# Reading a Nanobody Interface, Substitution by Substitution

The target is a DUF5988 family protein from unclassified Streptomyces.

Target sequence: MKPANVNTILRGGSMGSKPVDERLFHVKDPAEDVLKIFLGNRYEHYYPTVDVEELDGRALHIFDWSHNTYVAE

Starting nanobody, numbered sequentially from its first residue: QVQLVESGGGVVQTGDSLMLSCTVSGHTFGDYTVGWFRQTPRKQREFVAAIEWLDGSTIYGNSVKGRFTVSRDNAKNMVYLRMNSLKPEDTAVYFCAVLFAIGQDLSDEDVYNYWGQGTQVTVSS

Backbone model:
Amino acid sequence: MKPANVNTILRGGSMGSKPVDERLFHVKDPAEDVLKIFLGNRYEHYYPTVDVEELDGRALHIFDWSHNTYVAE
Amino acid sequence: QVQLVESGGGVVQTGDSLMLSCTVSGHTFGDYTVGWFRQTPRKQREFVAAIEWLDGSTIYGNSVKGRFTVSRDNAKNMVYLRMNSLKPEDTAVYFCAVLFAIGQDLSDEDVYNYWGQGTQVTVSS
């Protein structure tokens, strides 16, 4: 089995304090796509930046936390 | 650490049914998708089916539509793949995978974050 083909890493928000392996994602278009993560009471939205981080010889696009949207109770 | 464990594989005959199970544990996300993929000796992975955890939305690959059903049991943290009317062409190693990002193309294996080790399904003539 090929390992996950990650090309992005999340920075900021609650995801930024998680272990690195939980912050790795793949997006189809790292310049345009947005990542949305559901954390029970909210969606955290991560937007692409021009920044890159190297991990294990891979260049990962950094996506920054932008804002949250909350689920009504 | 996120873990996925498949079970339920085996050897069956053409026309039989089989149900695979996938247990997802060790995560803190409030919603996720479980996808099923299969791989033959040619090493070409094929999308089989996927289910979004919270709303139960499902999609199916064309080769299995109408024969396979994906479902979930929230209380047991289990996802099932029921395979009916099995054919020799369904012989493969079946993998479950989990995707934590929302709004992704669920048939794209590249977006899935973690994968199980696989379970063999063999369908005899």

Every structure and every effect reported here comes from a structure prediction model's view of the interface; nothing has been measured.

## D31G

The first mutant carries D31G, in CDR1. As a result of D31G, predicted affinity toward the target is neither gained nor lost, so the template stays as it is. In the template, D31 lies against F38, on a strand of the target. G31 has no side chain and hardly meets F38, while the binder's W53 moves into contact with that same residue. F29 gives up its contact with the target's L39. The likely lesson is that the acidic side chain of D31 contributes little here, since removing it costs nothing overall.

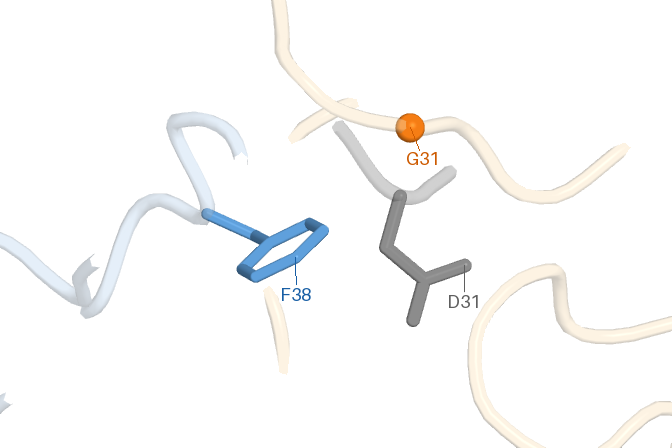
Close-up of D31G, with the old side chain in gray, the new one in orange and target residue F38 in blue. Dashes in these pictures mark polar contacts in a single prediction; a bond that most other predictions lack is treated as absent in the text.

## D110N

This mutant carries D110N, in CDR3. The D110N variant is predicted to engage the target as strongly as the template does, and the template is unchanged. D110 sits against N5 and H26, both in target loops, and N110 keeps both contacts. Around it, T28 gains a hydrogen bond to the target's E22, F29 reaches F25, and W53 replaces L54 against F38. Asparagine is nearly the same size as aspartate but uncharged, so the negative charge is probably not what matters at this position.

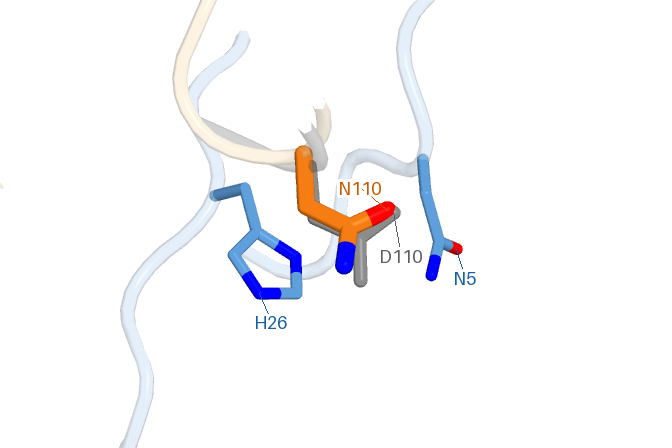
Close-up of D110N, showing target residues N5 and H26.

## F29M + A101I + D110Y

Three substitutions arrive together: F29M in CDR1, and A101I and D110Y in CDR3. Per the model, the combination probably impairs recognition of the target, and the template is kept. In the template, F29 packs against M15, I37 and L39, A101 against F25, and D110 against N5 and H26. In the mutant, none of the three new side chains is placed reliably, so no new contacts can be read. One possible factor is the loss of the aromatic ring at 29, but the three changes cannot be separated.

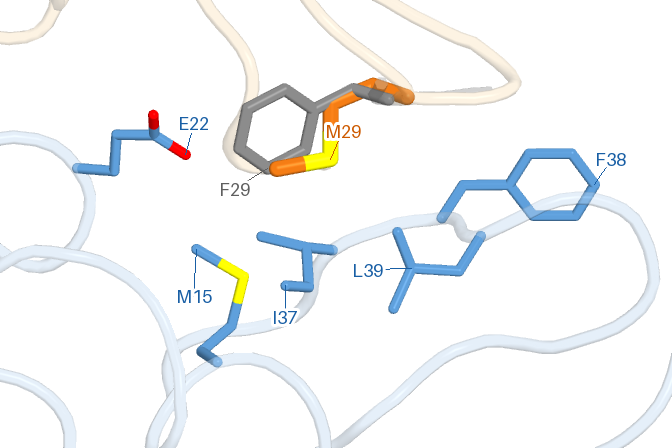
Close-up of F29M, showing target residues M15, E22, I37, F38 and L39.

## D31S + F100L + I102W

This mutant combines D31S in CDR1 with F100L and I102W in CDR3. When introduced into this binder, the three together are predicted to impair binding to the target, so the template stands. S31 still touches F38. L100 now packs on F25, which F100 only grazed. W102 keeps the backbone pairing with K36 and the contacts with K36 and F38, and adds Y43. Elsewhere, G30 loses its backbone hydrogen bond with F38, and Y114 loses its side-chain bond to the backbone of D21. Tryptophan's bulk may be displacing its neighbors, though the blame cannot be assigned to one substitution.

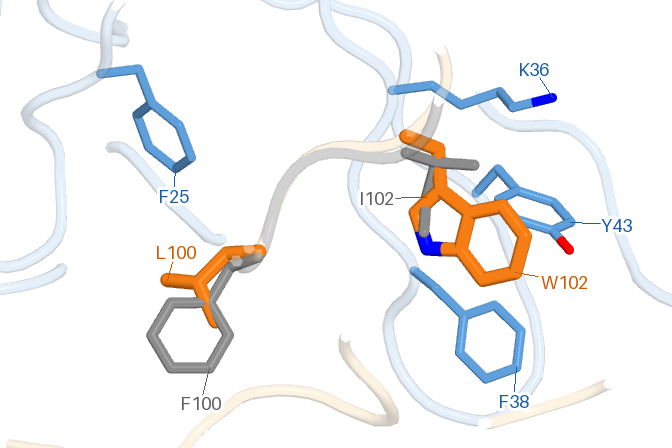
Close-up of I102W and F100L, showing target residues F25, K36, F38 and Y43.

## D110S

Here the aspartate at 110 becomes serine. As a result of D110S, predicted affinity toward the target is lost, and the template is retained. D110 touches both N5 and H26; S110 forms a hydrogen bond to H26 but no longer meets N5. Serine is shorter than either aspartate or asparagine, so it probably cannot span both target residues. Set beside D110N, this suggests that size counts for more than charge at 110.

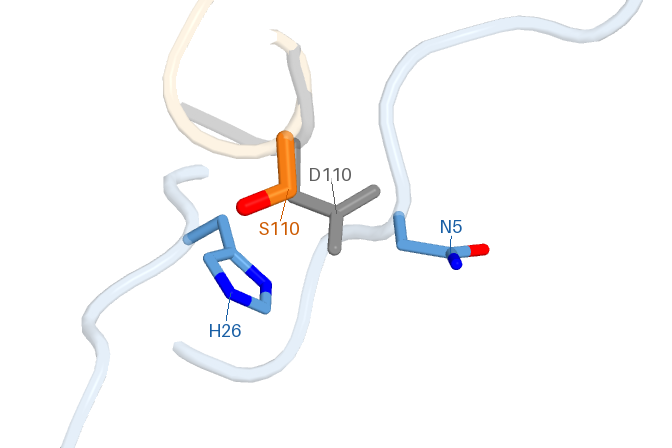
Close-up of D110S, showing target residues N5 and H26.

## G30R + Y112L + N113L

This mutant joins G30R in CDR1 to Y112L and N113L in CDR3. The variant is predicted to engage the target far less strongly than the template does, which therefore stays. G30 pairs with F38 backbone to backbone, and N113 uses its side chain to bond to the backbone of L24 while packing on F25. Y112 makes no steady contact with the target. None of the new side chains has a trustworthy position. Arginine is large and charged where glycine had no side chain at all, and leucine cannot replace asparagine's hydrogen bond; either could contribute, but neither is isolated.

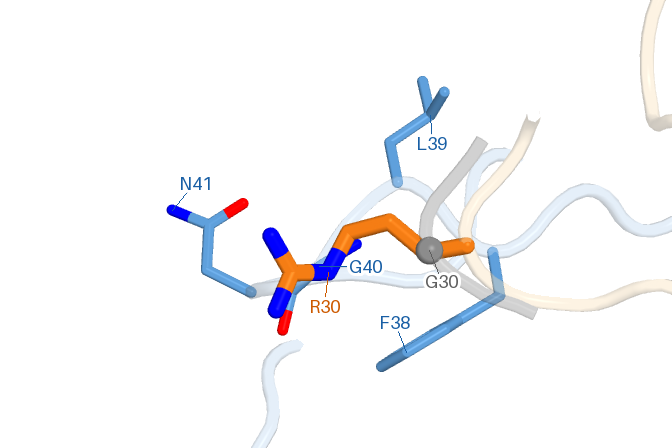
Close-up of G30R, with the mutant laid onto the earlier design's pose, showing target residues F38, L39, G40 and N41.

## G30S + F100L + I102F

Again three substitutions: G30S in CDR1, with F100L and I102F in CDR3. Per the model, the combination probably enhances recognition of the target, and this mutant becomes the new template. S30 packs on F38 and G40, and its side chain bonds to the backbone of G40. L100 packs on F25. F102 keeps the K36 backbone pairing and the contacts with K36 and F38, and adds Y43. There are losses too: L54 leaves F38, and the side chains of N113 and Y114 drop their bonds to the backbones of L24 and D21. Small polar serine and aromatic phenylalanine plausibly suit their surroundings, but the gain belongs to the set.

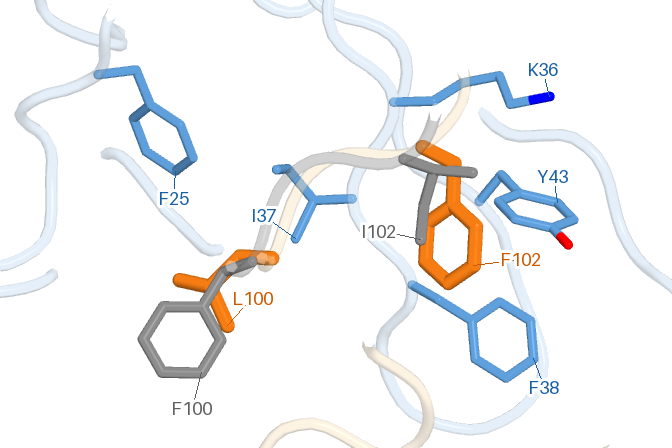
Close-up of I102F and F100L, showing target residues F25, K36, I37, F38 and Y43.

## Q104W

In CDR3, Q104 is replaced by tryptophan. When introduced into this binder, Q104W is predicted to impair binding to the target severely, and the template remains. Q104 only brushes L35, whereas W104 packs on V27, D33 and L35. T28 also gains a hydrogen bond to K18, F29 touches K18, and D108 forms a salt bridge with K28. The one listed loss is F102's contact with K36. The contacts do not explain so large a drop; added contacts, evidently, need not mean a better predicted interface.

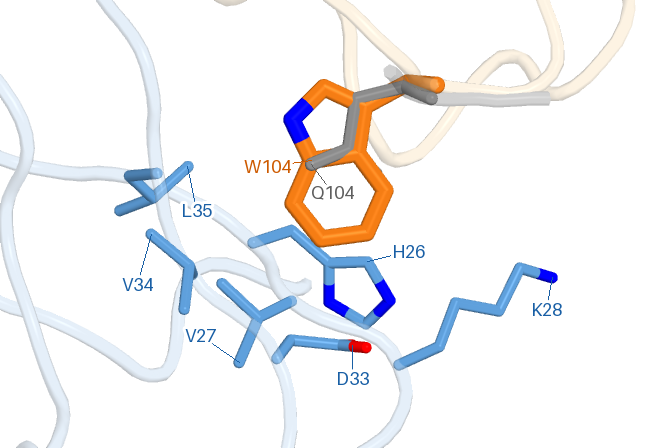
Close-up of Q104W, showing target residues H26, V27, K28, D33, V34 and L35.

## N113M

This mutant carries N113M, in CDR3. As a result of N113M, much of the predicted affinity toward the target is lost, and the template does not change. In the current template N113 packs on F25. M113 keeps that contact and adds K2 and P3, so lost packing is not the cause. A likelier one is polarity: methionine's side chain cannot offer the hydrogen bonding that an amide can. The earlier mutant containing N113L is consistent with this, though it carried other changes.

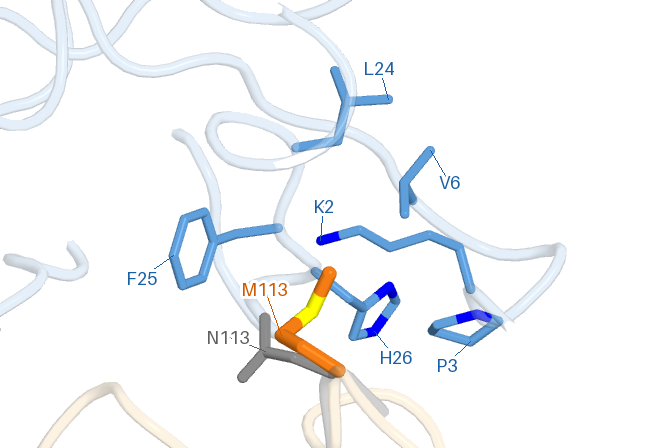
Close-up of N113M, showing target residues K2, P3, V6, L24, F25 and H26.

## F29Y

In CDR1, F29 becomes tyrosine. The F29Y variant is predicted to engage the target more strongly than the template does, and it becomes the new template. Y29 keeps the contacts F29 had with M15, on a helix, and with I37 and L39, on a strand. S30 also gains a backbone-to-backbone hydrogen bond with F38. Tyrosine preserves the aromatic ring and adds a hydroxyl, so the position probably accepts some polarity as long as the ring remains.

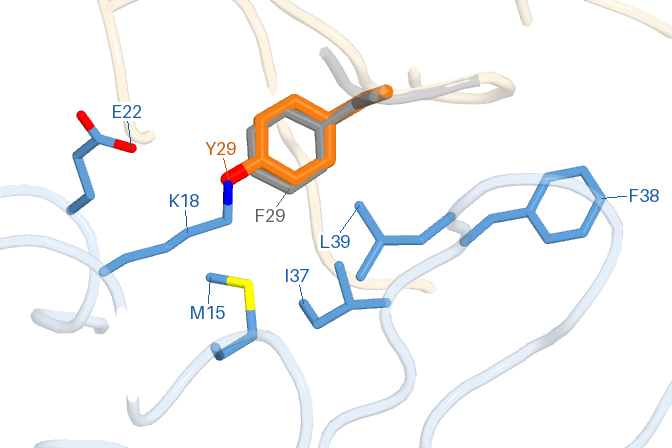
Close-up of F29Y, showing target residues M15, K18, E22, I37, F38 and L39.

## S30K

Next to Y29, S30 is replaced by lysine. Per the model, S30K probably impairs recognition of the target, so the template holds. S30 packs on F38 and G40, pairs with F38 through its backbone and bonds to the backbone of G40 through its side chain. K30 still packs on both residues, but both hydrogen bonds are gone. A long, charged side chain is probably a poor stand-in for a small hydroxyl here.

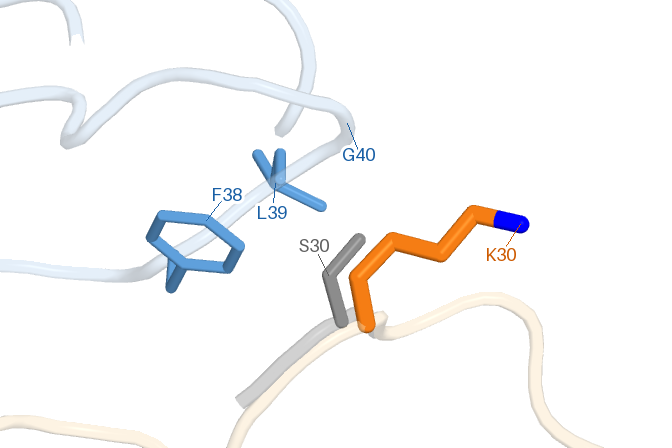
Close-up of S30K, showing target residues F38, L39 and G40.

## D110S in the F29Y template

The same substitution, D110S, is now made in the improved template. When introduced into this binder, D110S is predicted to impair binding to the target, as it did in the starting design, and the template is kept. D110 now packs on H26 alone, and S110 does the same. The backbone hydrogen bond between S30 and F38 disappears. Serine's smaller size remains a reasonable explanation, although the contacts at 110 itself look unchanged.

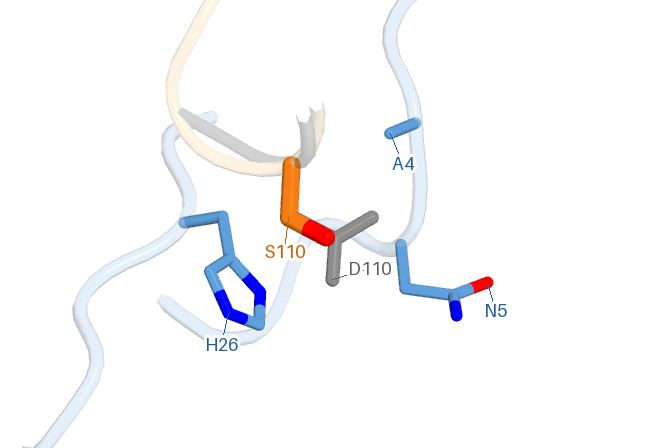
Close-up of D110S in the later template, showing target residues A4, N5 and H26.

## Y114F

Near the end of CDR3, Y114 loses its hydroxyl and becomes phenylalanine. As a result of Y114F, predicted affinity toward the target is gained, and this mutant is the new template. Y114 packs on M1, while F114 packs on D21 and E22, on a helix. Y29 gains a hydrogen bond to E22, and N113 regains its side-chain bond to the backbone of L24. In exchange, S30 loses its backbone bond with F38, and F102 its contact with K36. The ring probably sits better here without a polar group to satisfy.

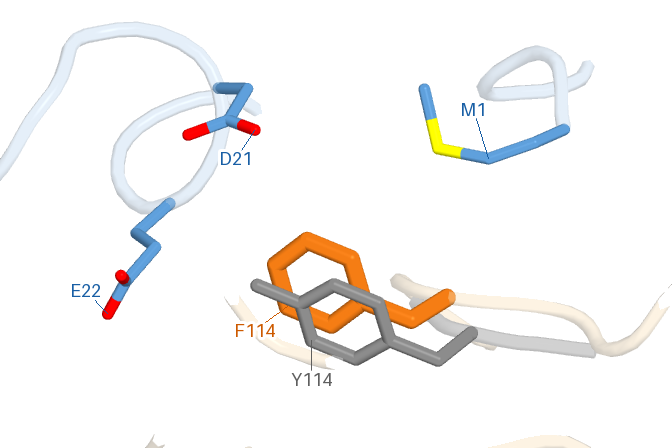
Close-up of Y114F, showing target residues M1, D21 and E22.

## F102E + D110N + F114Y

Three CDR3 substitutions come together: F102E, D110N and F114Y. The variant is predicted to engage the target far less strongly than the template does, and the template stays. E102 keeps the backbone pairing with K36 and packs on K36 and Y43, but loses F38. N110 gains a hydrogen bond to N5 and still packs on H26. Y114 only skims M1 and E22. Elsewhere, Y29 loses its hydrogen bond to E22, and A101 its contact with F25. Replacing a greasy ring with a charged side chain at 102 is a plausible cause, but F114Y also undoes a favorable change, so the blame is shared.

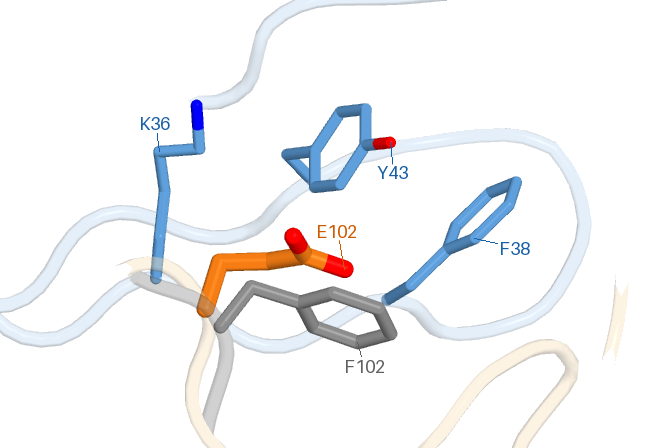
Close-up of F102E, showing target residues K36, F38 and Y43.

## L100E

In CDR3, L100 becomes glutamate. Per the model, L100E probably impairs recognition of the target badly, so the template is unchanged. L100 packs on F25, an aromatic residue in a target loop. E100 has no dependable position in the predicted structure. A charged side chain is likely a poor partner for that greasy ring.

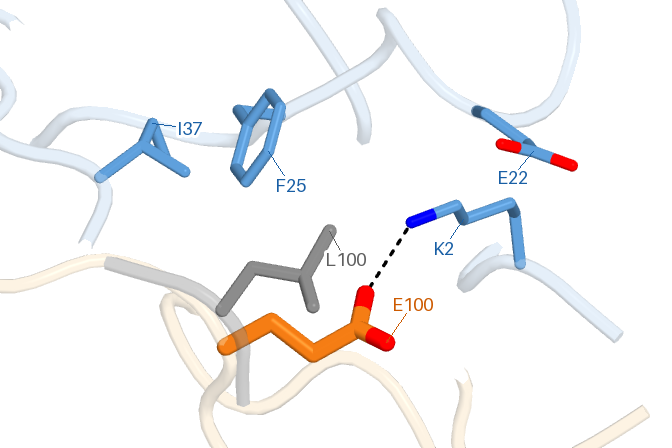
Close-up of L100E, showing target residues K2, E22, F25 and I37.

## L100F

The same leucine is now replaced by phenylalanine, the residue the starting design had. When introduced into this binder, L100F is predicted to impair binding to the target greatly, and the template stands. F100 still packs on F25. The disturbance shows at Y29, which loses its contacts with K18 and L39 and trades its bond to E22's side chain for one to E22's backbone. The larger ring probably crowds the space that leucine fits.

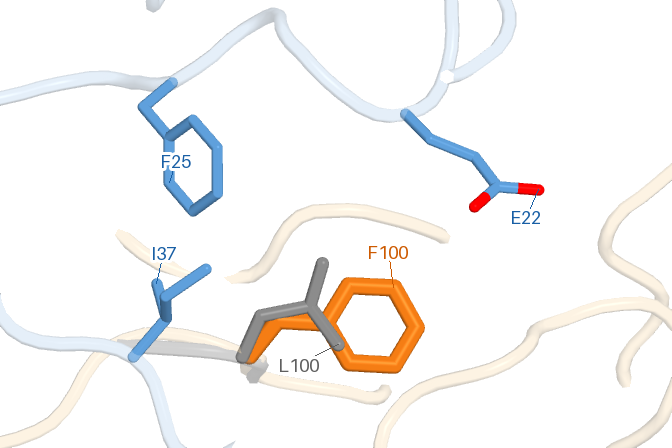
Close-up of L100F, showing target residues E22, F25 and I37.

## The overall best

The best design is the Y114F mutant, which carries F29Y + G30S + F100L + I102F + Y114F relative to the start. It is predicted to bind far more strongly than the starting nanobody.

Best design: QVQLVESGGGVVQTGDSLMLSCTVSGHTYSDYTVGWFRQTPRKQREFVAAIEWLDGSTIYGNSVKGRFTVSRDNAKNMVYLRMNSLKPEDTAVYFCAVLLAFGQDLSDEDVYNFWGQGTQVTVSS

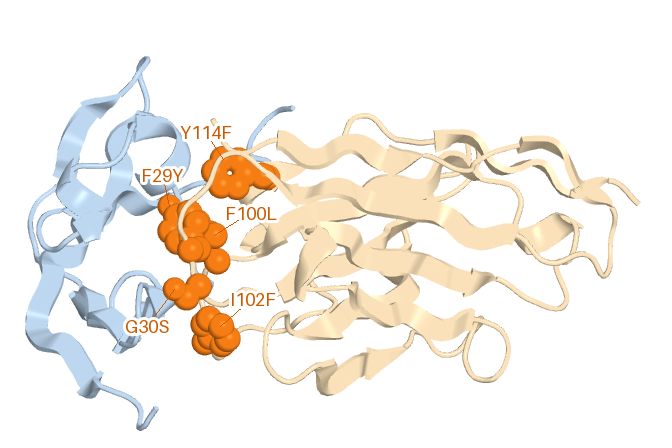
The whole complex, with the target in pale blue, the binder in pale orange and the side chains that differ from the start as orange spheres.

## What this target wants from a binder

The predictions favor a CDR1 and CDR3 that together cover the strand around F38, the loop at F25 and H26, and the helix bearing D21 and E22.

In CDR1, position 29 favors an aromatic ring, with tyrosine ahead of phenylalanine. Position 30 favors something small and polar; lysine does worse than serine, and arginine appeared only in a poor combination. Position 31 tolerates losing its side chain.

In CDR3, position 100 favors leucine against F25; in the improved template, both glutamate and phenylalanine are much worse. Position 102 appears to favor phenylalanine over tryptophan or glutamate, but it was only ever changed alongside other residues. Position 110 accepts aspartate or asparagine, while serine falls short in both templates. Position 113 favors asparagine over greasy replacements, and position 114 favors phenylalanine over tyrosine.

What to avoid is charge facing F25, bulk or charge at position 30, and tryptophan at position 104. Above all, avoid judging a substitution by how many contacts it adds: Q104W and N113M both gain contacts, and both are predicted to bind far worse.